# Antibody replacements against a BolA family regulator

The target is a bacterial BolA family transcriptional regulator.

Target sequence: MSLENKIIQQLQQFSPIHLRVDNESDMHAGPPNRETHFRVEMVAEAFQGLSRVGRHQLIYGLFGDDFQAGLHALSLHLYAPDEWQGHAPQSPQCAGNH

Starting antibody Fv, numbered sequentially along each chain: VH: QVQLQQSGPGLVKPSGTLSLTCAVSGAPMESFYLWSWVRQSPGRGLEWIGGIFVSGVTEYSPSLKSRVTMSVDQPKNQFSLHLTSVTAADTAVYYCARAFLGFGYWGQGTLVTVSS VL: DIQLTQSPSSLSVSVGDRVTITCRASQAINNNLAWYQQKPGKAPKLLLYAASTLQSGVPSRFSGSGSGTDFTLTISSLQPEDFATYYCQHYLDSWFFGGGTKVEIK

The two are predicted to dock like this:
């Protein structure tokens, strides 16, 4: 199973109102077909009442083994339902390792 | 092996600014680590001051939020703490720490004394 | 803010004893709880995270249990190097620490 599909499957546990997962590895130096950099855009009730750092920790904690196995970055755009307006900013085009 | 090395002055005058830097060696500062400062004093125990991800996502302890800022310098593999308007109540041992869920790596600690 | 209450504040115990320390959160935190050991003059050392996950290099005599609001750290057979102060800490929001539990030689 690809890491992209694993991320999507794991995040379904929150029953997200909106979920978009983009593989951004090609924006960074390295071989083709990498699974090292992803952008996550997600709206879920679970984020209601959590700080931005709390939301990040909740999501990052799901992927501890994957960070040890080559996942370098998850760019997270996490919203509670009352903050969502039907879109989020795209990740900036990265020149480096973020 | 990951090591966190702290630097900064150990004596600060009242109403001044406490400034500390934590240098990270042995690994890059990855996006999923929370880079934090924690302090400890006999009367207050362990107190989380705040944390920052390299993305810039930041949270500060509610009791300190008005006086604290943190920053990351990824090219230097460092992160920093600034605490303004200090009083004697800010005298403590200050630690930097890295968390993935828990704080797995800690700096050596810096005793900072606020005294005239 | 989510407060953590540790009990007891201190224990007087012998090598070989089973030690149990509790931590109670004022609101549910699921499993977002860590345990630390601290010896005098040293930084805290992470023992467990996610309530029950043992940090790499930590002896298996340390275990954690609980979810929601009530959490327990257990040392199954106390060793001489285990005399220390123990802290719980949540990382759901604001990262508050418990007040600590000092484990001292009887």
């Amino acid at each position: 199973m690809s890491l992209e599909n694993k991320i999507i499957q794991q995040l379904q546990q929150f029953s997200p109102i909106h979920l978009r997962v983009d593989n951004e590895s090609d924006m960074h130096a390295g071989p083709p077909n990498r699974e090292t950099h992803f952008r996550v855009e997600m709206v879920a009730e679970a984020f209601q009442g959590l700080s931005r750092v709390g939301r990040h920790q909740l999501i990052y904690g799901l992927f501890g083994d994957d960070f040890q196995a080559g996942l370098h970055a998850l760019s997270l755009h996490l919203y509670a339902p009352d903050e969502w307006q039907g879109h989020a900013p795209q990740s900036p085009q990265c020149a480096g390792n973020h | 092996q990951v090591q966190l090395q702290q630097s900064g002055p150990g004596l600060v005058k009242p109403s001044g600014t406490l400034s500390l830097t934590c240098a990270v060696s042995g690994a890059p500062m990855e996006s999923f680590y929370l880079w934090s400062w924690v302090r400890q004093s006999p009367g207050r125990g362990l107190e989380w001051i705040g944390g920052i991800f390299v993305s810039g996502v930041t949270e500060y302890s509610p009791s300190l939020k008005s006086r604290v800022t943190m920053s990351v310098d990824q090219p230097k593999n460092q992160f920093s703490l600034h605490l303004t308007s200090v009083t004697a109540a800010d005298t403590a041992v200050y630690y930097c720490a890295r968390a993935f869920l828990g704080f797995g790596y800690w700096g050596q600690g810096t005793l900072v004394t606020v005294s005239s | 803010d989510i407060q953590l209450t540790q009990s007891p504040s201190s224990l007087s115990v012998s090598v070989g004893d089973r030690v149990t320390i509790t931590c109670r959160a004022s609101q549910a935190i699921n499993n977002n709880l860590a345990w630390y050991q601290q010896k005098p003059g040293k930084a805290p050392k992470l023992l467990l995270y996610a309530a029950s996950t043992l940090q790499s290099g930590v002896p298996s005599r340390f275990s954690g249990s609980g979810s929601g609001t009530d959490f327990t750290l257990t040392i199954s057979s106390l060793q001489p190097e285990d005399f220390a102060t123990y802290y719980c800490q949540h990382y759901l929001d604001s990262w508050f620490f418990g007040g600590g539990t000092k484990v001292e030689i009887k």

All structures and binding effects described here are computed predictions rather than measurements.

## Heavy-chain Phe100→Ile, light-chain Asp93→Glu

In CDR-H3, Phe100 lies against target helix residues Tyr60, Gly61, Gly64 and Phe67. In CDR-L3, Asp93 hydrogen-bonds to target Ser51. How does this candidate compare with the start?

Prediction: It is predicted to bind more weakly, and cannot be placed reliably. Branched isoleucine may fit the helix poorly, or the longer glutamate may overshoot.

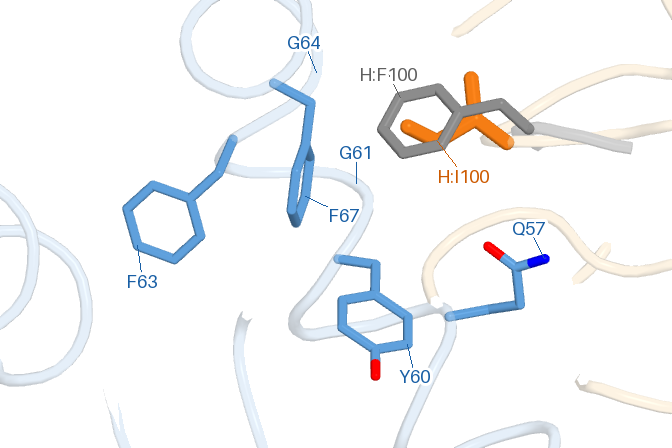
Heavy-chain Phe100→Ile near target Tyr60 and Phe67, with the old side chain gray, the new orange and target residues blue. Only one of the repeated predictions is pictured each time, with dashes for its possible hydrogen bonds; a bond that most other predictions lack is treated as absent in the text.

## Heavy-chain Phe32→His and Phe100→Gln

Both phenylalanines, the first in CDR-H1, touch target Tyr60 and Phe67. What do polar replacements do?

Prediction: Computed binding is about unchanged, so the start remains the running best. His32 keeps both contacts. Gln100 loses its packing, perhaps offset by a backbone hydrogen bond to target Gln57.

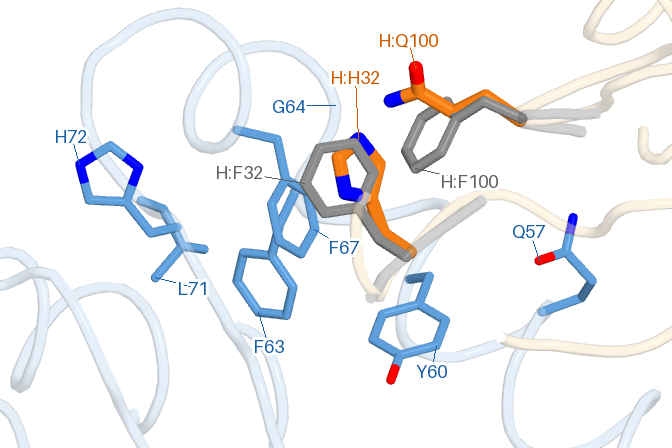
Heavy-chain Phe32→His and Phe100→Gln near target Gln57, Tyr60 and Phe67.

## Heavy-chain Phe32→Arg and Phe100→Leu, light-chain Trp95→Leu

Alongside the same phenylalanines, this candidate changes Trp95, which rests against target Val53 and Gln57. What follows?

Prediction: The combination is computed to be strongly unfavorable, with no dependable pose. Losing three aromatic rings together may remove too much packing surface.

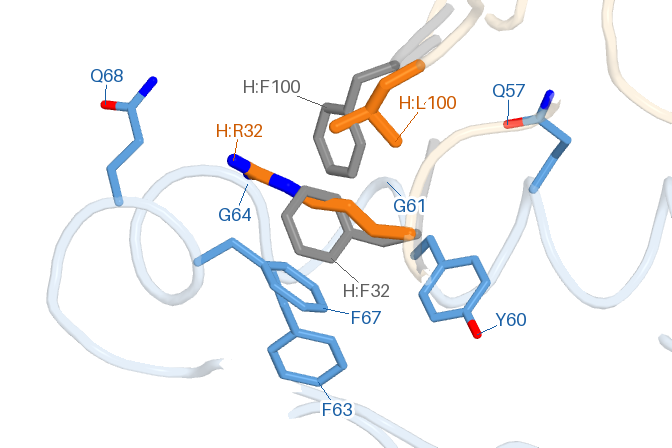
Heavy-chain Phe32→Arg and Phe100→Leu near target Tyr60 and Phe67.

## Heavy-chain Ser31→Leu, Phe32→His and Phe53→Tyr

Ser31 hydrogen-bonds to target His72's backbone, and Phe32 touches target Tyr60 and Phe67. In CDR-H2, Phe53 covers target Val53, His56, Gln57 and Tyr60. How does the trio fare?

Prediction: This candidate is predicted to bind much more tightly and becomes the running best. Leu31 trades the hydrogen bond for packing against target strand residues Ala73 and Ser75. His32 keeps its partners, Tyr53 keeps all but target Gln57, and light-chain Leu92 leaves target Leu50. Burying leucine plausibly helps, though no replacement is tested alone.

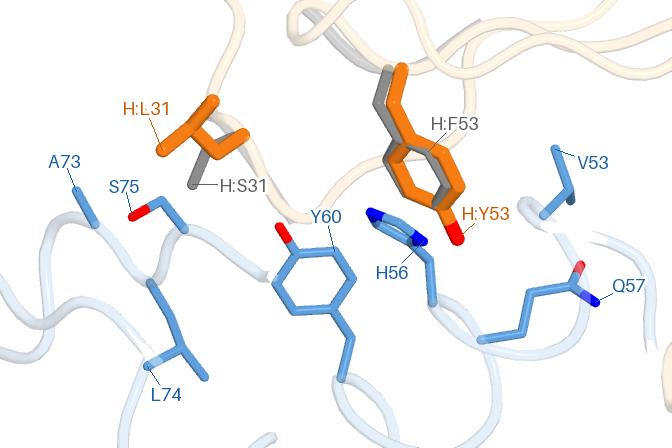
Heavy-chain Ser31→Leu and Phe53→Tyr near target His56, Tyr60, Ala73 and Ser75.

## Light-chain Tyr91→Lys and Asp93→Glu

Tyr91 grazes target Gln57. Asp93 now touches target Leu50 and hydrogen-bonds to target Ser51's side chain and backbone. What happens to binding?

Prediction: Much weaker binding is expected, although heavy-chain Tyr53 gains a hydrogen bond to target Gln57. Lys91 remains marginal, and Glu93 keeps only the backbone bond, suggesting it is too long for this loop.

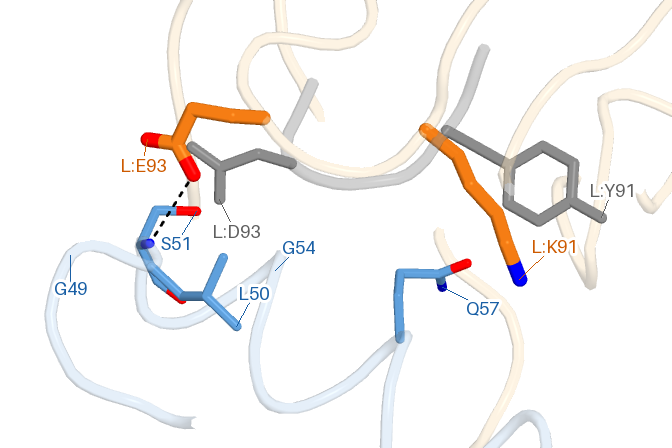
Light-chain Tyr91→Lys and Asp93→Glu near target Leu50, Ser51 and Gln57.

## Heavy-chain Tyr53→Leu and Thr58→Ser

Tyr53 spans target Val53, His56 and Tyr60, while Thr58 brushes target Val53. What do smaller side chains do?

Prediction: They are computed to be strongly unfavorable. Leu53 reaches only target His56, probably lacking the ring's breadth. Ser58 stays peripheral, and light-chain Asp93 loses a hydrogen bond to target Ser51.

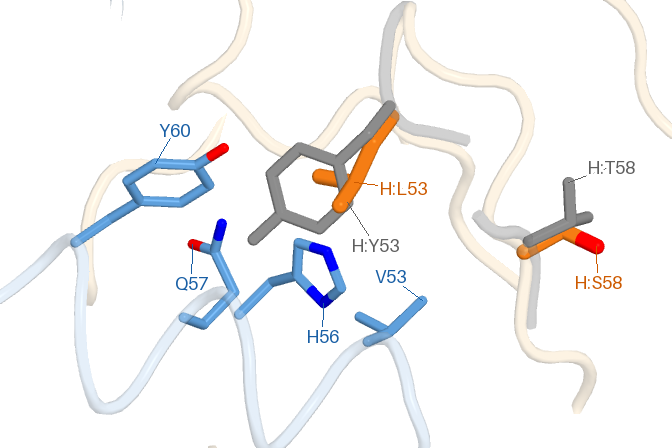
Heavy-chain Tyr53→Leu and Thr58→Ser near target Val53, His56 and Tyr60.

## Heavy-chain Leu31→Gln and His32→Tyr

Leu31 sits against target Ala73 and Ser75, and His32 against target Tyr60 and Phe67. How does this pair compare?

Prediction: It is predicted to bind more weakly. Tyr32 keeps the same partners, while Gln31 hydrogen-bonds to target Tyr60 and the backbone of target Leu74 and Ser75. Those bonds may not repay the cost of shedding water.

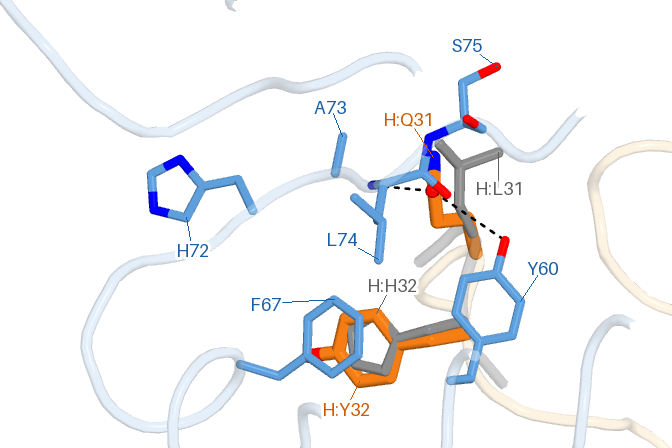
Heavy-chain Leu31→Gln and His32→Tyr near target Tyr60, Phe67, Leu74 and Ser75.

## Heavy-chain Leu31→Ile, Gly56→Asn and Glu59→Pro

Leu31 meets the target strand, Gly56 skims target Arg52, and Glu59 touches target Ser51 and Val53. What is the effect?

Prediction: The candidate is predicted to bind far more weakly, and its placement is uncertain. Removing glycine and adding proline both restrict the backbone and could distort CDR-H2.

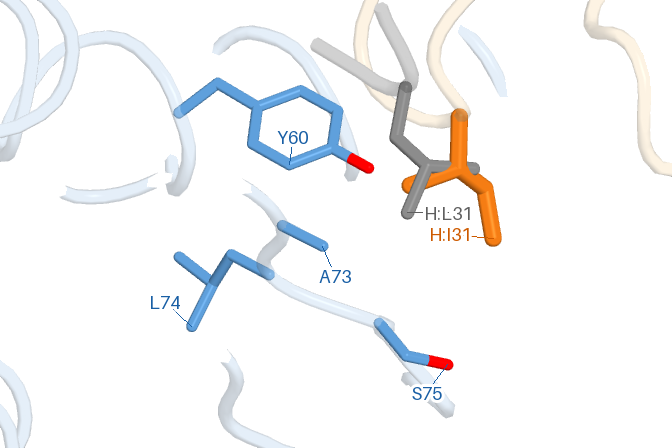
Heavy-chain Leu31→Ile near target Ala73 and Ser75.

## Heavy-chain Glu30→Ser, light-chain Trp95→Asp

Glu30 lightly contacts target His72, and Trp95 leans on target Gln57. How do these replacements fare?

Prediction: Together they are computed to be unfavorable. Ser30 has no lasting contact, and Asp95 only grazes target Gln57. An unpaired charge at position 95, or the loss of Glu30, may be responsible.

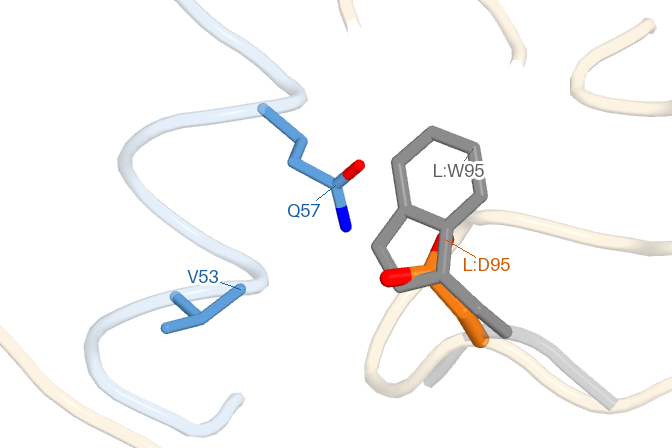
Light-chain Trp95→Asp near target Val53 and Gln57.

## Heavy-chain Ala99→Gly and Leu101→His

Ala99 has no steady target partner, and Leu101 lies against target Gly61. What does this CDR-H3 candidate do?

Prediction: It is predicted to bind more tightly and becomes the running best. His101 keeps the packing and hydrogen-bonds to target Gly61's backbone, which glycine leaves accessible. Heavy-chain Phe100 gains a backbone bond to target Gln57. Gly99 makes no steady contact but may let the loop settle.

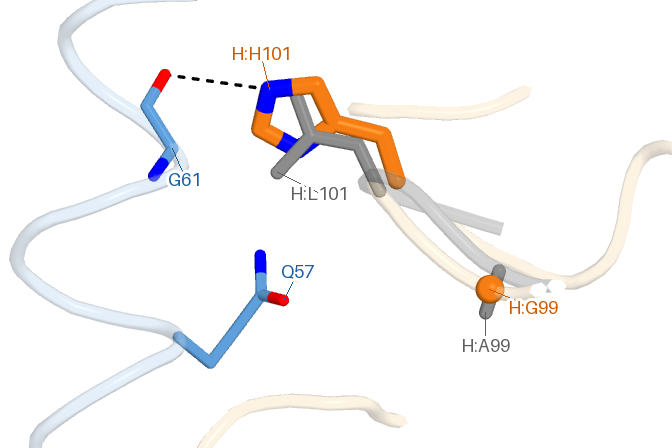
Heavy-chain Ala99→Gly and Leu101→His near target Gln57 and Gly61.

## Heavy-chain Tyr53→Leu, light-chain Tyr91→Lys

Tyr53 covers target Val53, His56 and Tyr60 and now hydrogen-bonds to target Gln57's backbone. Tyr91 presses against target Gln57. What results?

Prediction: A large drop in binding is computed. Leu53 again reaches only target His56, and Lys91 disengages. Backbone bonds form elsewhere, but the newly gained CDR-H3 bonds vanish, suggesting the rings help seat neighboring loops.

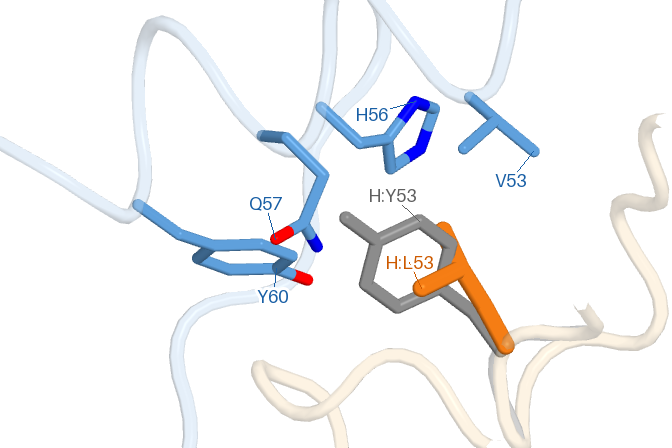
Heavy-chain Tyr53→Leu near target Val53, His56, Gln57 and Tyr60.

## Heavy-chain Glu30→Tyr and Val57→Met

Glu30 brushes target His72, while Val57 nestles against target Arg52, Val53 and His56. What do larger side chains do?

Prediction: This candidate is predicted to bind much more weakly. Both positions keep their partners, so the contacts do not explain the result.

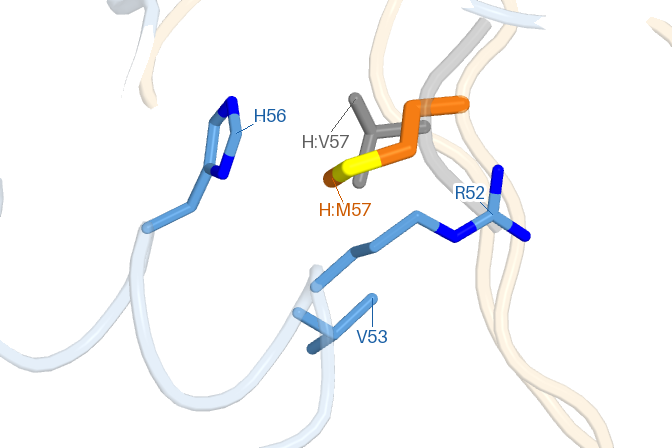
Heavy-chain Val57→Met near target Arg52, Val53 and His56.

## Heavy-chain Glu30→Arg and Tyr33→Asn

These CDR-H1 residues only skim target His72 and Gln68, respectively. How does binding respond?

Prediction: The pair is computed to be strongly unfavorable, with no reliable pose. Such light contacts explain little, though charge reversal or altered loop shape could contribute.

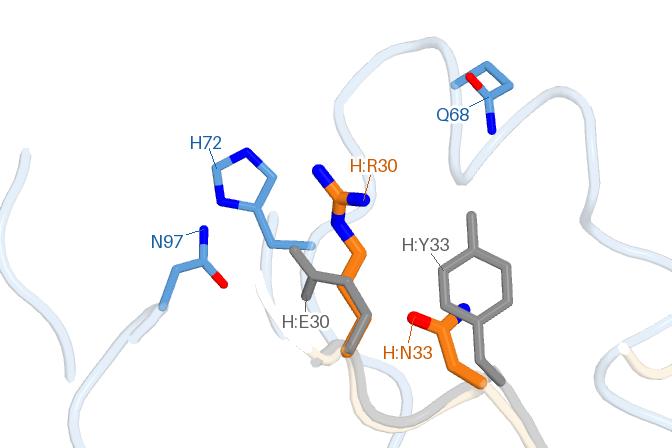
Heavy-chain Glu30→Arg and Tyr33→Asn, overlaid on the earlier pose, near target Gln68 and His72.

## Heavy-chain Leu34→Phe and Tyr53→Asn

Both residues touch target Val53, and Tyr53 also meets target His56, Gln57 and Tyr60. What follows?

Prediction: Far weaker binding is predicted, and the pose is uncertain. Asparagine probably cannot cover the helix as a ring does, and Phe34 may crowd the site.

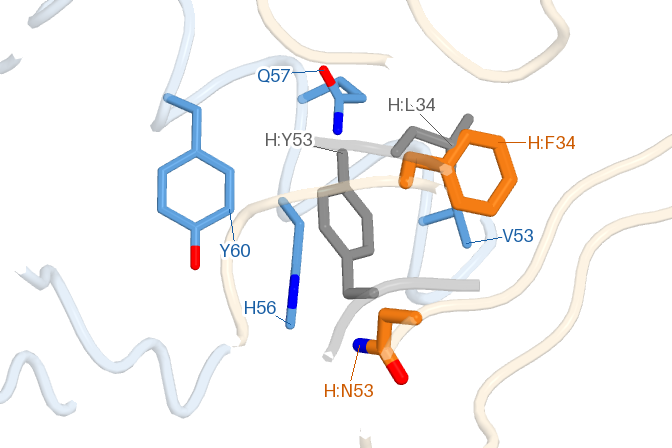
Heavy-chain Leu34→Phe and Tyr53→Asn near target Val53, His56 and Tyr60.

## Heavy-chain Tyr53→Phe, light-chain Asp93→Asn

Tyr53 hydrogen-bonds to target Gln57's backbone, and Asp93 engages target Leu50 and Ser51. How do close chemical relatives compare?

Prediction: They are computed to be unfavorable. Phe53 keeps the packing but loses the bond, Asn93 keeps its contacts, and light-chain Tyr91 leaves target Gln57. The missing hydroxyl or charge may matter.

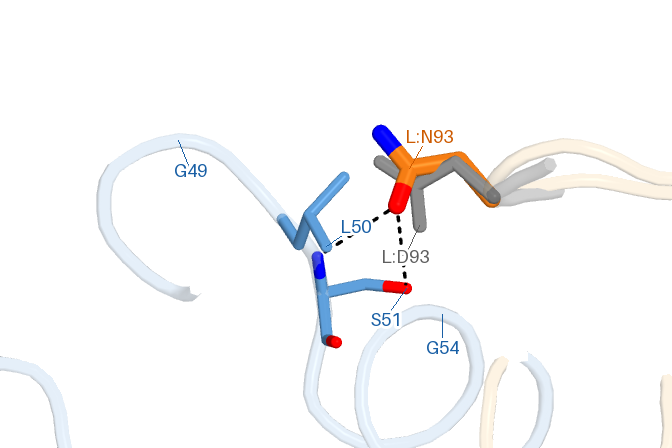
Light-chain Asp93→Asn near target Leu50 and Ser51.

## Heavy-chain Val57→Gln and Phe100→Ala

Val57 contacts target Arg52, Val53 and His56, while Phe100 lies along the target helix from Gln57 to Phe67. What happens?

Prediction: The candidate is predicted to bind much more weakly. Its pose shifts, bringing heavy-chain Gln57 to target Ser75 and Leu76 and leaving Ala100 grazing target Val53. Two hydrophobic anchors are probably lost.

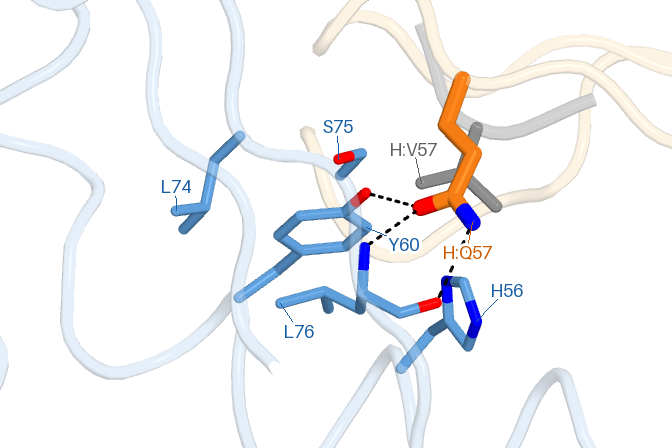
Heavy-chain Val57→Gln, with the old binder overlaid on the new pose, near target Ser75 and Leu76.

## Heavy-chain Ser55→Asp, light-chain Trp95→Thr

Ser55, in CDR-H2, has no steady target contact, and Trp95 rests against target Gln57. How does this candidate fare?

Prediction: It is predicted to bind more tightly and becomes the running best. Asp55 hydrogen-bonds to target His56, a natural partner for a carboxylate. Thr95 makes no steady contact, while backbone bonds to target Gln57 form from light-chain Tyr91 and Asp93. Heavy-chain Phe100 loses its bond there, and Tyr91 its packing. The smaller threonine may let CDR-L3 approach, but neither replacement is isolated.

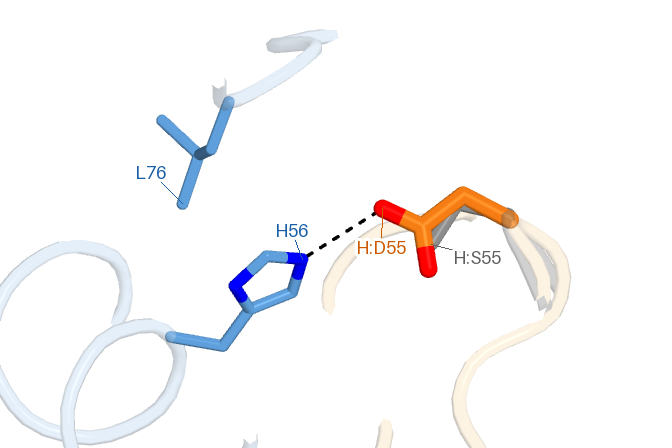
Heavy-chain Ser55→Asp near target His56 and Leu76.

## The overall best

The best design carries heavy-chain Ser31→Leu, Phe32→His, Phe53→Tyr, Ser55→Asp, Ala99→Gly and Leu101→His, plus light-chain Trp95→Thr. It is predicted to bind much more tightly than the start, with a confidently modelled interface.

Final sequence: VH: QVQLQQSGPGLVKPSGTLSLTCAVSGAPMELHYLWSWVRQSPGRGLEWIGGIYVDGVTEYSPSLKSRVTMSVDQPKNQFSLHLTSVTAADTAVYYCARGFHGFGYWGQGTLVTVSS VL: DIQLTQSPSSLSVSVGDRVTITCRASQAINNNLAWYQQKPGKAPKLLLYAASTLQSGVPSRFSGSGSGTDFTLTISSLQPEDFATYYCQHYLDSTFFGGGTKVEIK

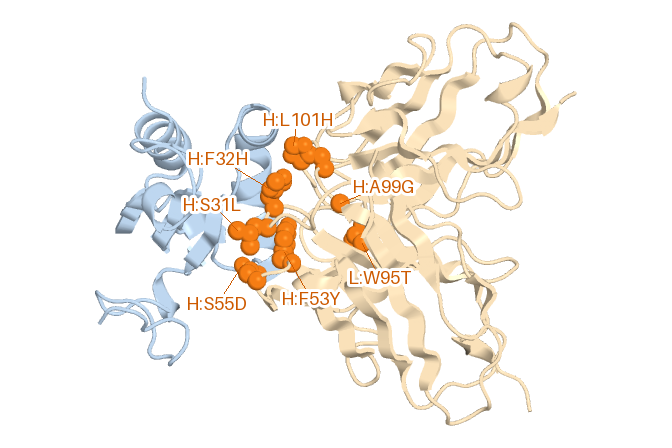
The final complex, with the target pale blue, the binder pale orange and changed side chains as orange spheres.

## What this target wants

The predictions favor broad coverage of the target helix from Arg52 to Phe67. On the heavy chain, that means tyrosine at 53, compact hydrophobic residues at 34 and 57, and rings at 32, 100 and 101, although glutamine at 100 is tolerated alongside His32. Around this core, they favor heavy-chain Leu31 against the target strand and short acidic side chains: heavy-chain Asp55 for target His56 and light-chain Asp93 for target Ser51. Light-chain position 95 need not be aromatic.

They disfavor candidates that remove the ring at heavy-chain 53, replace heavy-chain Glu30 or Val57, lengthen light-chain Asp93 or put lysine at light-chain 91. Because replacements come in groups, these preferences remain inferences, and added hydrogen bonds do not guarantee tighter predicted binding.